Mutating a helical minibinder against a Chryseobacterium DUF3805 protein

The target, a DUF3805 domain-containing protein from Chryseobacterium, possibly represented by just one domain, had this sequence: MFNNTIEKIDFLRFFLGNSNGKSAELIIDKGFVYISEYFGYFKEILQNPDKKISENSEKQLISTFEEIGIHGWKENYINDEIFEGKEWELEMKINDEQKHYYFFGYEEYPLQTGDSTSLNYSAEFRKLLQTLNSVCKSKCFA

The starting binder, 66 residues long, had this one: SKLERARKAYERFLEEYKEQAEIYESFDDIDDPEVREEYKYFYEQGLKRIAFPLRLLKKRLKKLES

In silico complex, binder last:
Amino acid sequence: MFNNTIEKIDFLRFFLGNSNGKSAELIIDKGFVYISEYFGYFKEILQNPDKKISENSEKQLISTFEEIGIHGWKENYINDEIFEGKEWELEMKINDEQKHYYFFGYEEYPLQTGDSTSLNYSAEFRKLLQTLNSVCKSKCFA
Amino acid sequence: SKLERARKAYERFLEEYKEQAEIYESFDDIDDPEVREEYKYFYEQGLKRIAFPLRLLKKRLKKLES
Repeated sequence: MFNNTIEKIDFLRFFLGNSNGKSAELIIDKGFVYISEYFGYFKEILQNPDKKISENSEKQLISTFEEIGIHGWKENYINDEIFEGKEWELEMKINDEQKHYYFFGYEEYPLQTGDSTSLNYSAEFRKLLQTLNSVCKSKCFA
Repeated sequence: SKLERARKAYERFLEEYKEQAEIYESFDDIDDPEVREEYKYFYEQGLKRIAFPLRLLKKRLKKLES
């Protein structure tokens, strides 16, 4: 029996940031959306949930994850040529916590090829950020 | 130089790690367990995030200095 399809997102945490600049984090936990923007790697202030995720936003997220091929992503994407680069993390529990994904990146992005990877997001990563920003209803992730 | 930039970055990350780890240890003094555990959670994430460039730079410095 094939079950590669994402039917439900129980938990999502996405972080994109760096140690000496803006960082942003989105958490979706049991439908509640938590958005934070801060400086560096350390969040300093507790935040209340900003909203409950709509059914349309959750469907958009699921559609995006399937479109970008999330099931085939490696756990790590590391560019070791950059000293003070951006980190990203995506943690996700789906289908009543039957699957748990964790991805970590450092100046390297899924399905990226070519010679200038540290300067540009991959198309797949850009699509993810655009969808997450739509969920946030702001441009949290640039 | 690339070596000098890597040393600077390593020292900056190491100094920040030590400072933040000290703040993290102070959370044991927080009386409210819900506040204590939430602060610990966020700082553990931050310490993990900074530990990565520390490991990366340590390996890079060994290569550049050899």

The site combined target strands carrying Phe15, Glu25, Phe104 and Tyr106 with loops around Tyr41 to Leu46 and Asp80 to Glu84. The binder's helix 1 mainly met the loops, while helix 2 reached both loops and strands. All structures and outcomes here were computed predictions, and none was measured in a laboratory. Each design was made from, and compared with, the baseline, meaning the best design up to that point.

The first design carried p.Phe42Asn in helix 2, where the phenylalanine had rested against target Lys43. Predicted binding improved, and this became the baseline. Asn42 kept that contact and hydrogen-bonded to the same residue's backbone, while binder Arg49 gained contact with target Glu87. A small polar group may have suited this loop edge better than an aromatic ring.

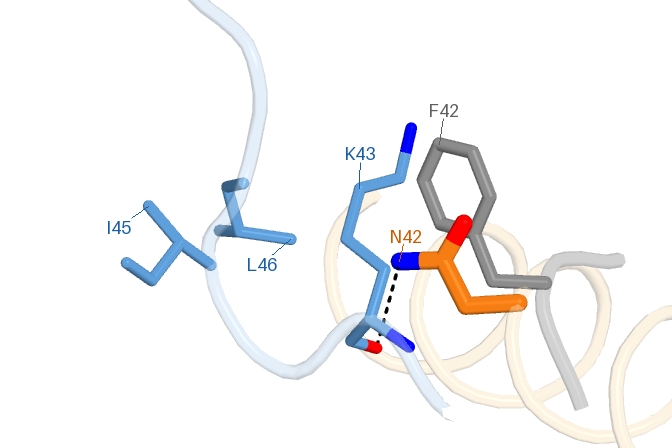
The p.Phe42Asn site with target Lys43, Ile45 and Leu46, showing the old side chain in gray, the new in orange and target residues in blue. These views use one predicted model apiece and draw its polar contacts as dashes; the text goes by what most predictions agree on, which may be fewer bonds.

Next, p.Leu47Ile changed a helix 2 leucine lying against target Phe42. Predicted binding was essentially unchanged, so the baseline stayed. Isoleucine touched the same ring, and losses elsewhere, including the hydrogen bond from binder Asn42, had no evident cost.

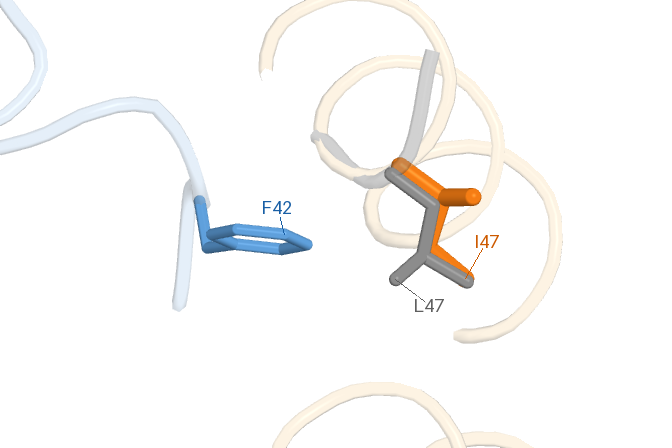
The p.Leu47Ile site beside target Phe42.

The third design paired p.Lys2Arg with p.Ile50Val. Lys2, in helix 1, had touched target Phe83, and Ile50, in helix 2, target Tyr41 and Phe42. The pair came out ahead in the prediction and was carried forward. Arg2 added a salt bridge and a backbone hydrogen bond to target Glu81, and Val50 kept both aromatic partners. Binder Glu16 also reached target Phe42, although Asn42 lost its hydrogen bond. Arginine's ability to donate hydrogen bonds in several directions offered a plausible explanation, but neither mutation was tested alone.

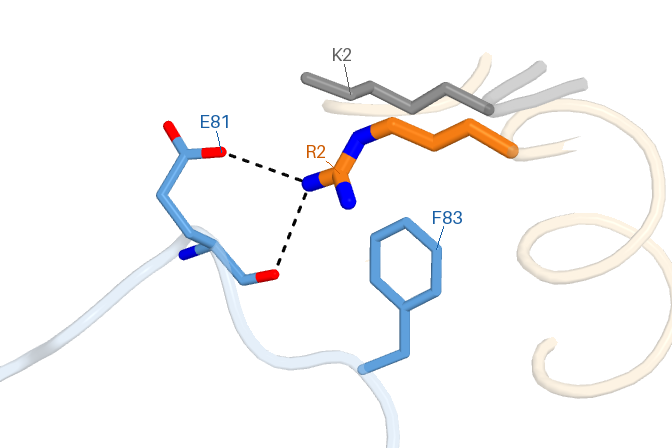
The p.Lys2Arg site with target Glu81 and Phe83.

In p.Arg5Val with p.Phe52Ile, the outgoing arginine had packed from helix 1 against target Phe83, and the phenylalanine from helix 2 against target Ile78, Phe104 and Tyr106. Predicted binding was sharply reduced. Val5 found no stable partner, Ile52 no longer reached target Ile78, and binder Arg2 lost some of its hold. Both shorter side chains probably left hydrophobic surface uncovered.

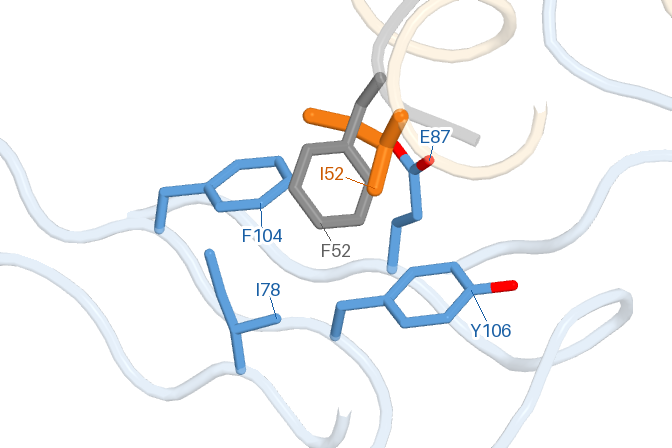
The p.Phe52Ile site among target Ile78, Glu87, Phe104 and Tyr106.

Another design combined p.Phe13Tyr, p.Glu38Val, p.Leu56Phe and p.Leu57Phe. In helix 1, Phe13 had met target Ser19 and Glu84. In helix 2, Glu38 had touched target Leu46 and hydrogen-bonded to the Gln47 backbone, Leu56 had met target Asp80 and Tyr106, and Leu57 target Phe83. This design was predicted to bind worse. The new phenylalanines reached more of the target, but Tyr13 only grazed it and Val38 had no lasting contact. Those losses may have outweighed the added packing.

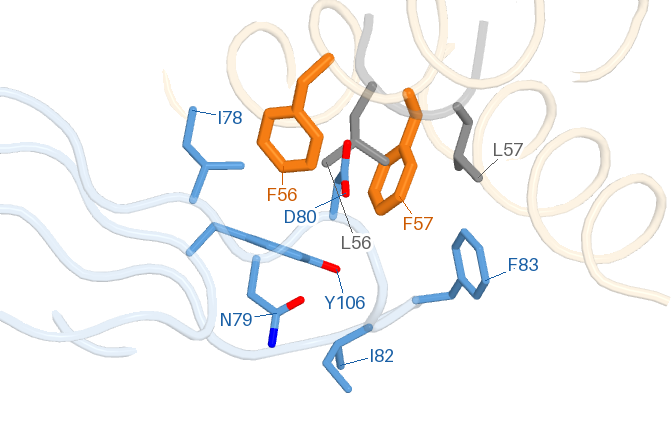
The p.Leu56Phe and p.Leu57Phe sites with target Ile78, Asp80, Phe83 and Tyr106.

Two helix 2 mutations followed, p.Tyr39Arg and p.Val50Trp, replacing residues that lay against target Leu46 and the target Tyr41–Phe42 pair, respectively. The design fell far behind in the prediction. Arg39 merely brushed target Glu44, and Trp50 exchanged target Phe42 for Ser19. Binder Arg2 and Arg5 also left target Phe83, suggesting that the bulky indole may have shifted the binder.

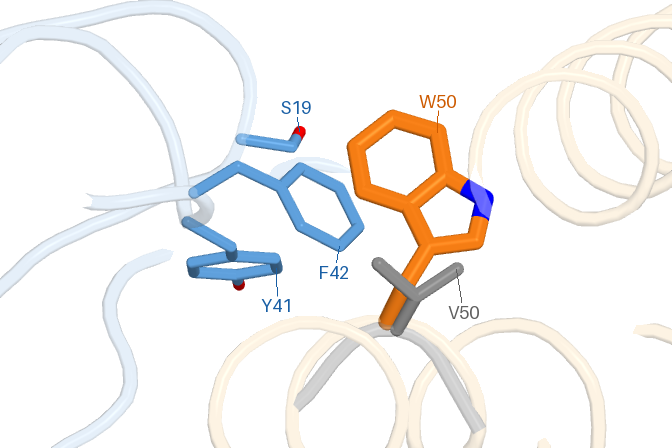
The p.Val50Trp site with target Ser19, Tyr41 and Phe42.

With p.Gln20Asn, a helix 1 side chain touching target Phe42 was shortened by one carbon. Predicted binding stayed about level, and the mutation was not kept at this point. Asparagine still reached the ring, so the extra length was apparently dispensable.

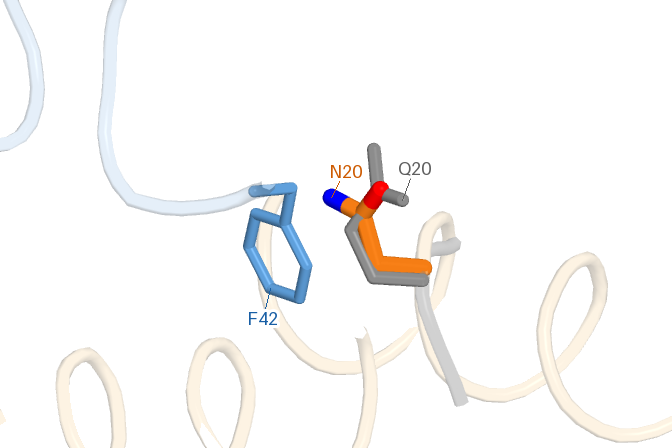
The p.Gln20Asn site beside target Phe42.

The single mutation p.Leu57Met altered a helix 2 contact with target Phe83. Predicted binding was reduced. Methionine still touched that ring, but binder Arg2 lost its contacts with both target Glu81 and Phe83. Branched leucine may have supported this shared patch better than a flexible chain did.

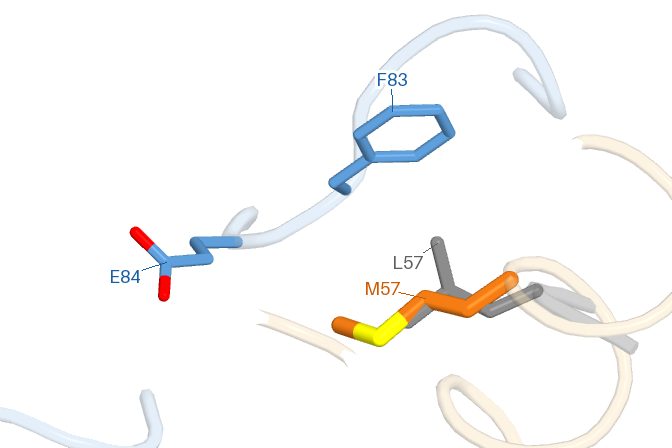
The p.Leu57Met site with target Phe83 and Glu84.

The ninth design brought together p.Arg5Pro, p.Ala6Met, p.Gln45Arg and p.Phe52Leu. Arg5 and Ala6 had both leaned on target Phe83, Gln45 in helix 2 had skimmed target Arg13 and Glu89, and Phe52 had covered the strand patch around target Phe104. It came out behind in the prediction. Met6 kept its partner, but Pro5 hardly touched it and binder Arg2 disengaged. Arg45 formed a salt bridge with target Glu25 while pressing against the like-charged Arg13. Leu52, like isoleucine earlier, missed target Ile78. That gap, charge repulsion or proline's disruption of the helix could each have contributed.

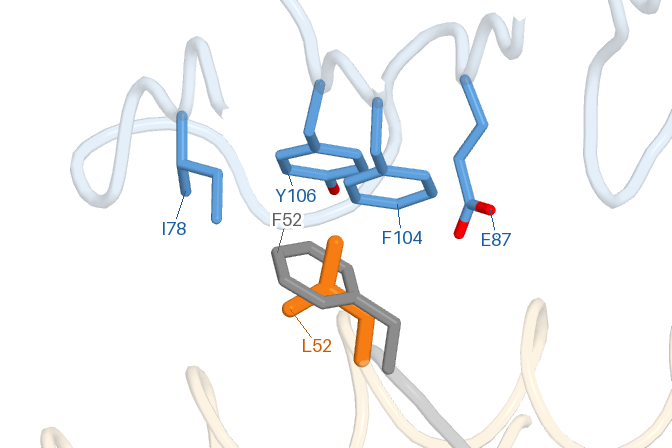
The p.Phe52Leu site among target Ile78, Glu87, Phe104 and Tyr106.

Then p.Glu16Ala was combined with p.Leu57Phe. Glu16 had packed from helix 1 against target Phe42, and Leu57 against target Phe83. The result was predicted to bind much worse. Ala16 fell out of contact, while Phe57 stayed on target Phe83 and binder Arg2 left it. Lost reach at one position and crowding at the other were both plausible causes.

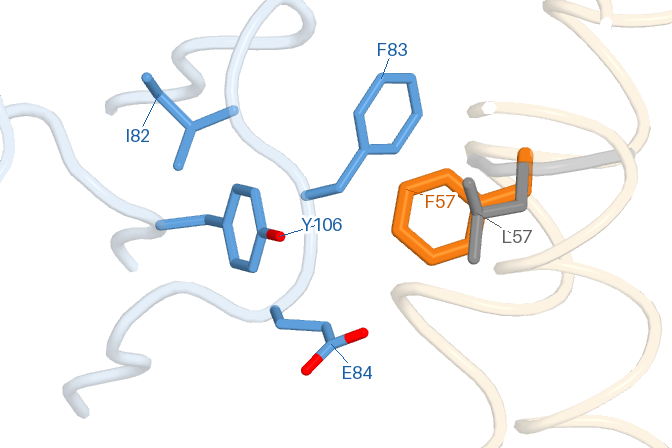
The p.Leu57Phe site with target Ile82, Phe83, Glu84 and Tyr106.

The mutation p.Gly46Met added a side chain where helix 2 passed target Tyr41 and Phe42 with only faint contact. Predicted binding dropped steeply. Met46 packed against target Phe42 and Lys43, and several binder residues newly met target Ile45, but binder Val35 lost target Leu46 and Asn42 lost target Lys43. Glycine had probably allowed a close approach that methionine obstructed, so new contacts did not mean a better fit.

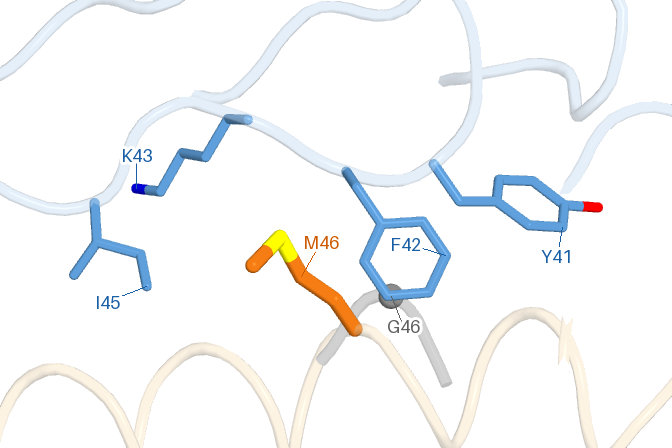
The p.Gly46Met site with target Tyr41, Phe42, Lys43 and Ile45.

A further design carried p.Arg5Tyr, p.Tyr43Val, p.Leu56Ile and p.Leu57Asp. Arg5 and Leu57 had touched target Phe83, and Leu56 target Asp80 and Tyr106. Tyr43, in helix 2, had packed against target Phe42 and hydrogen-bonded to target Glu44. Predicted binding was greatly reduced. Tyr5, Ile56 and Asp57 kept their partners, but Val43 lost target Glu44 and binder Arg2 came away. Aspartate was probably a poor match for an aromatic ring in an acidic loop, though its effect was not isolated.

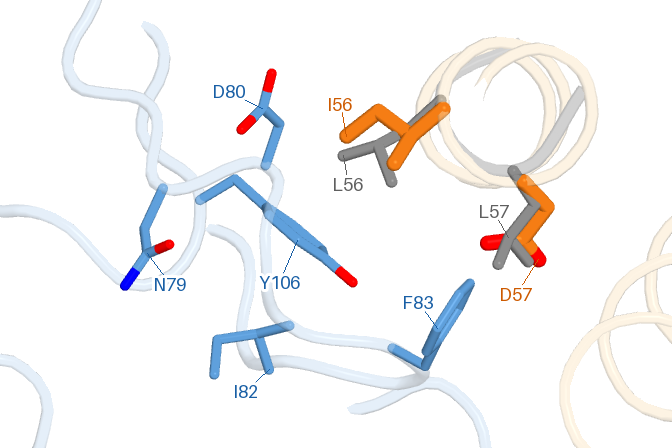
The p.Leu56Ile and p.Leu57Asp sites with target Asp80, Ile82, Phe83 and Tyr106.

Next came p.Arg12Met, p.Tyr39Arg, p.Arg49Lys and p.Leu56Val. Arg12, in helix 1, had hydrogen-bonded to target Ser19 and paired with target Glu84. Arg49, in helix 2, had paired with target Glu25 and hydrogen-bonded to target Tyr38 and the Tyr41 backbone. Tyr39 had touched target Leu46, and Leu56 target Asp80 and Tyr106. The prediction put this design behind the baseline. Met12 offered only packing, Arg39 had no settled partner, and Val56 missed target Tyr106. Lys49 paired with target Glu89 but lost the hydrogen bonds, suggesting that charge alone could not replace arginine's guanidinium group.

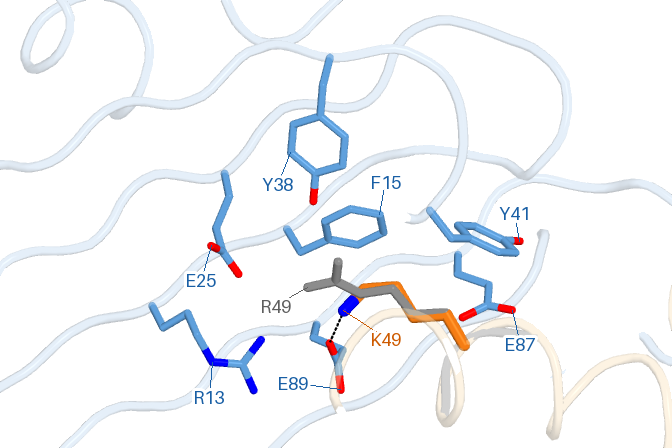
The p.Arg49Lys site with target Arg13, Phe15, Glu25, Tyr38, Tyr41 and Glu89.

The pair p.Arg2Trp and p.Glu38Leu replaced charged residues that had bonded to target Glu81 and the Gln47 backbone, respectively. It was predicted to bind worse. Trp2 lay against target Phe83 and Leu38 against target Lys43 and Leu46, but the polar links were gone. Hydrophobic packing apparently did not make up for them.

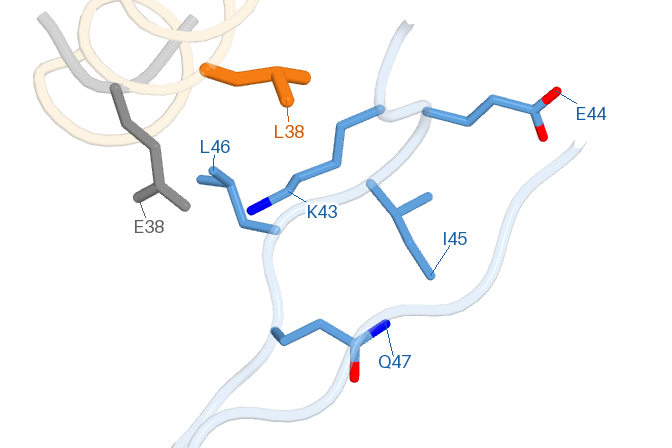
The p.Glu38Leu site with target Lys43, Leu46 and Gln47.

The fifteenth design combined p.Glu16Met, p.Gln20Asn, p.Tyr39Lys and p.Lys48Arg. Glu16 and Gln20 had touched target Phe42, Tyr39 had touched target Leu46, and Lys48 in helix 2 had lacked a consistent partner. Predicted binding improved, and all four mutations entered the baseline. Met16 spanned target Ser19 and Phe42, while Asn20 and Lys39 kept the existing contacts. Arg48 gained a salt bridge to target Glu89 and a hydrogen bond to target Tyr102, despite the nearby positive charge of target Arg13. Since p.Gln20Asn alone had been neutral, Arg48's bonds and Met16's nonpolar packing were likelier contributors.

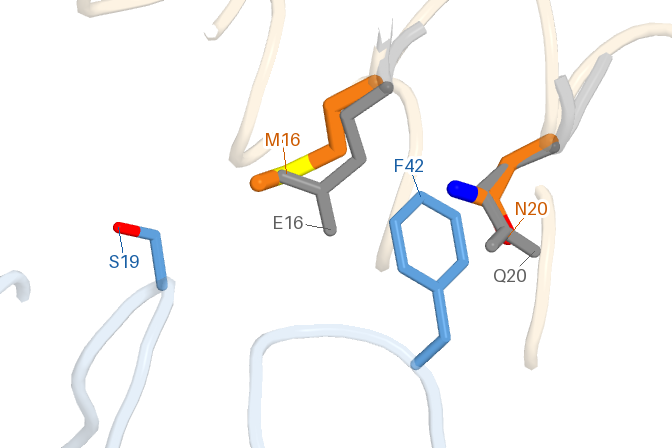
The p.Glu16Met and p.Gln20Asn sites with target Ser19 and Phe42.

In the following design, p.Arg2His, p.Arg12Glu and p.Arg48Ala removed salt bridges to target Glu81, Glu84 and Glu89, and p.Leu56Phe enlarged the residue against target Asp80 and Tyr106. It came out far behind in the prediction. No reliable bound arrangement emerged, so contacts could not be assigned. Stripping positive charge from a binder facing acidic residues was a likely cause.

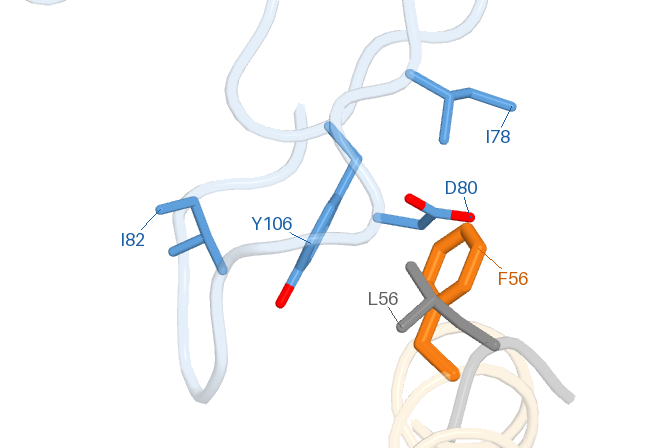
The p.Leu56Phe site with target Ile78, Asp80, Ile82 and Tyr106.

The mutation p.Arg60Ile replaced a helix 2 arginine that had formed salt bridges with target Asp80 and Glu81. Predicted binding hardly moved, and the baseline was retained. Ile60 packed against target Phe83 instead. Either that compensated, or these salt bridges near the helix end had contributed little.

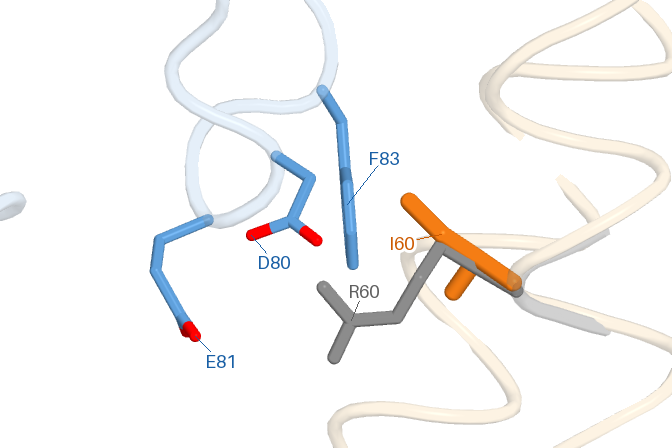
The p.Arg60Ile site with target Asp80, Glu81 and Phe83.

The same p.Arg60Ile was then joined by p.Val35Ile, p.Asn42His and p.Gly46Ala, all in helix 2. Val35 had touched target Leu46, Asn42 target Lys43, and Gly46, faintly, target Tyr41 and Phe42. Predicted binding was reduced. Ile35 lost its partner, His42 kept its own, and Ala46 pressed against both rings. Binder Glu38 and Tyr43 lost their hydrogen bonds. With p.Arg60Ile neutral alone, added bulk along this target loop was the likelier cause, echoing p.Gly46Met.

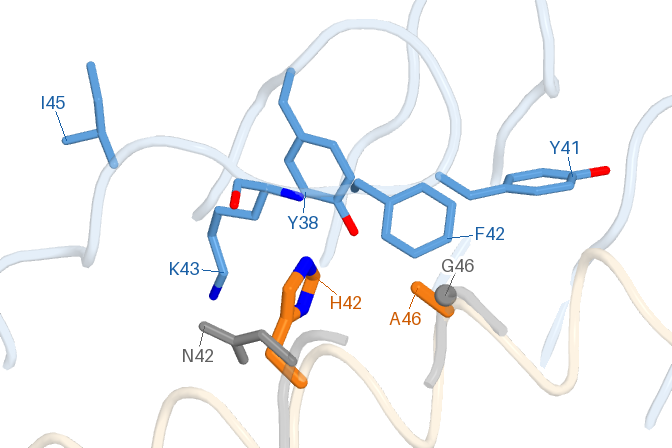
The p.Asn42His and p.Gly46Ala sites with target Tyr41, Phe42 and Lys43.

The best design overall was therefore the fifteenth, which carried p.Lys2Arg, p.Glu16Met, p.Gln20Asn, p.Tyr39Lys, p.Phe42Asn, p.Lys48Arg and p.Ile50Val. It had a confidently modelled interface and was predicted to bind far better than the starting binder.

Its sequence was: SRLERARKAYERFLEMYKENAEIYESFDDIDDPEVREEKKYNYEQGLRRVAFPLRLLKKRLKKLES

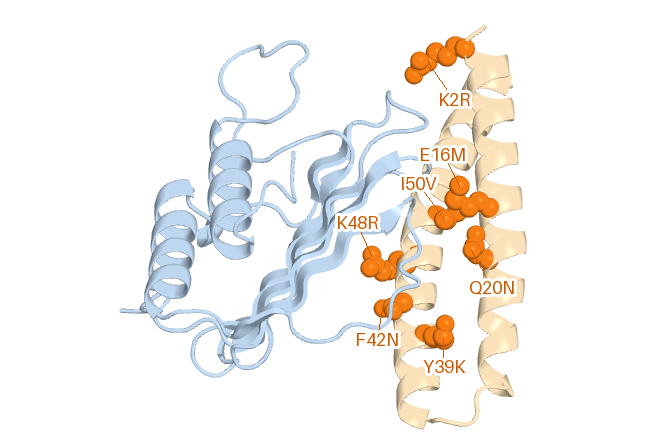
The whole final complex, with the target in pale blue, the binder in pale orange and side chains differing from the start as orange spheres.

For this target, the predictions favored arginines at binder positions 2, 12, 48 and 49, facing the target's glutamates and nearby hydrogen-bonding groups. They favored Phe52 across target Ile78, Phe104 and Tyr106, with Leu56 alongside, and Arg5 and Leu57 against target Phe83. Along the target loop from Tyr41 to Gln47, the preferred binder residues were a small polar Asn42, Gly46, a compact Val50, a long nonpolar Met16, and hydrogen-bonding Glu38 and Tyr43. Binder positions 20, 47 and 60 tolerated the substitutions tried.

The predictions argued against adding bulk at binder positions 46 and 50, shrinking Phe52, replacing Leu57, or giving up polar links other than those of Arg60. The evidence was firmest for Asn42, Gly46 and Leu57, where single mutations were tested, while the other preferences were inferred from mutations made together.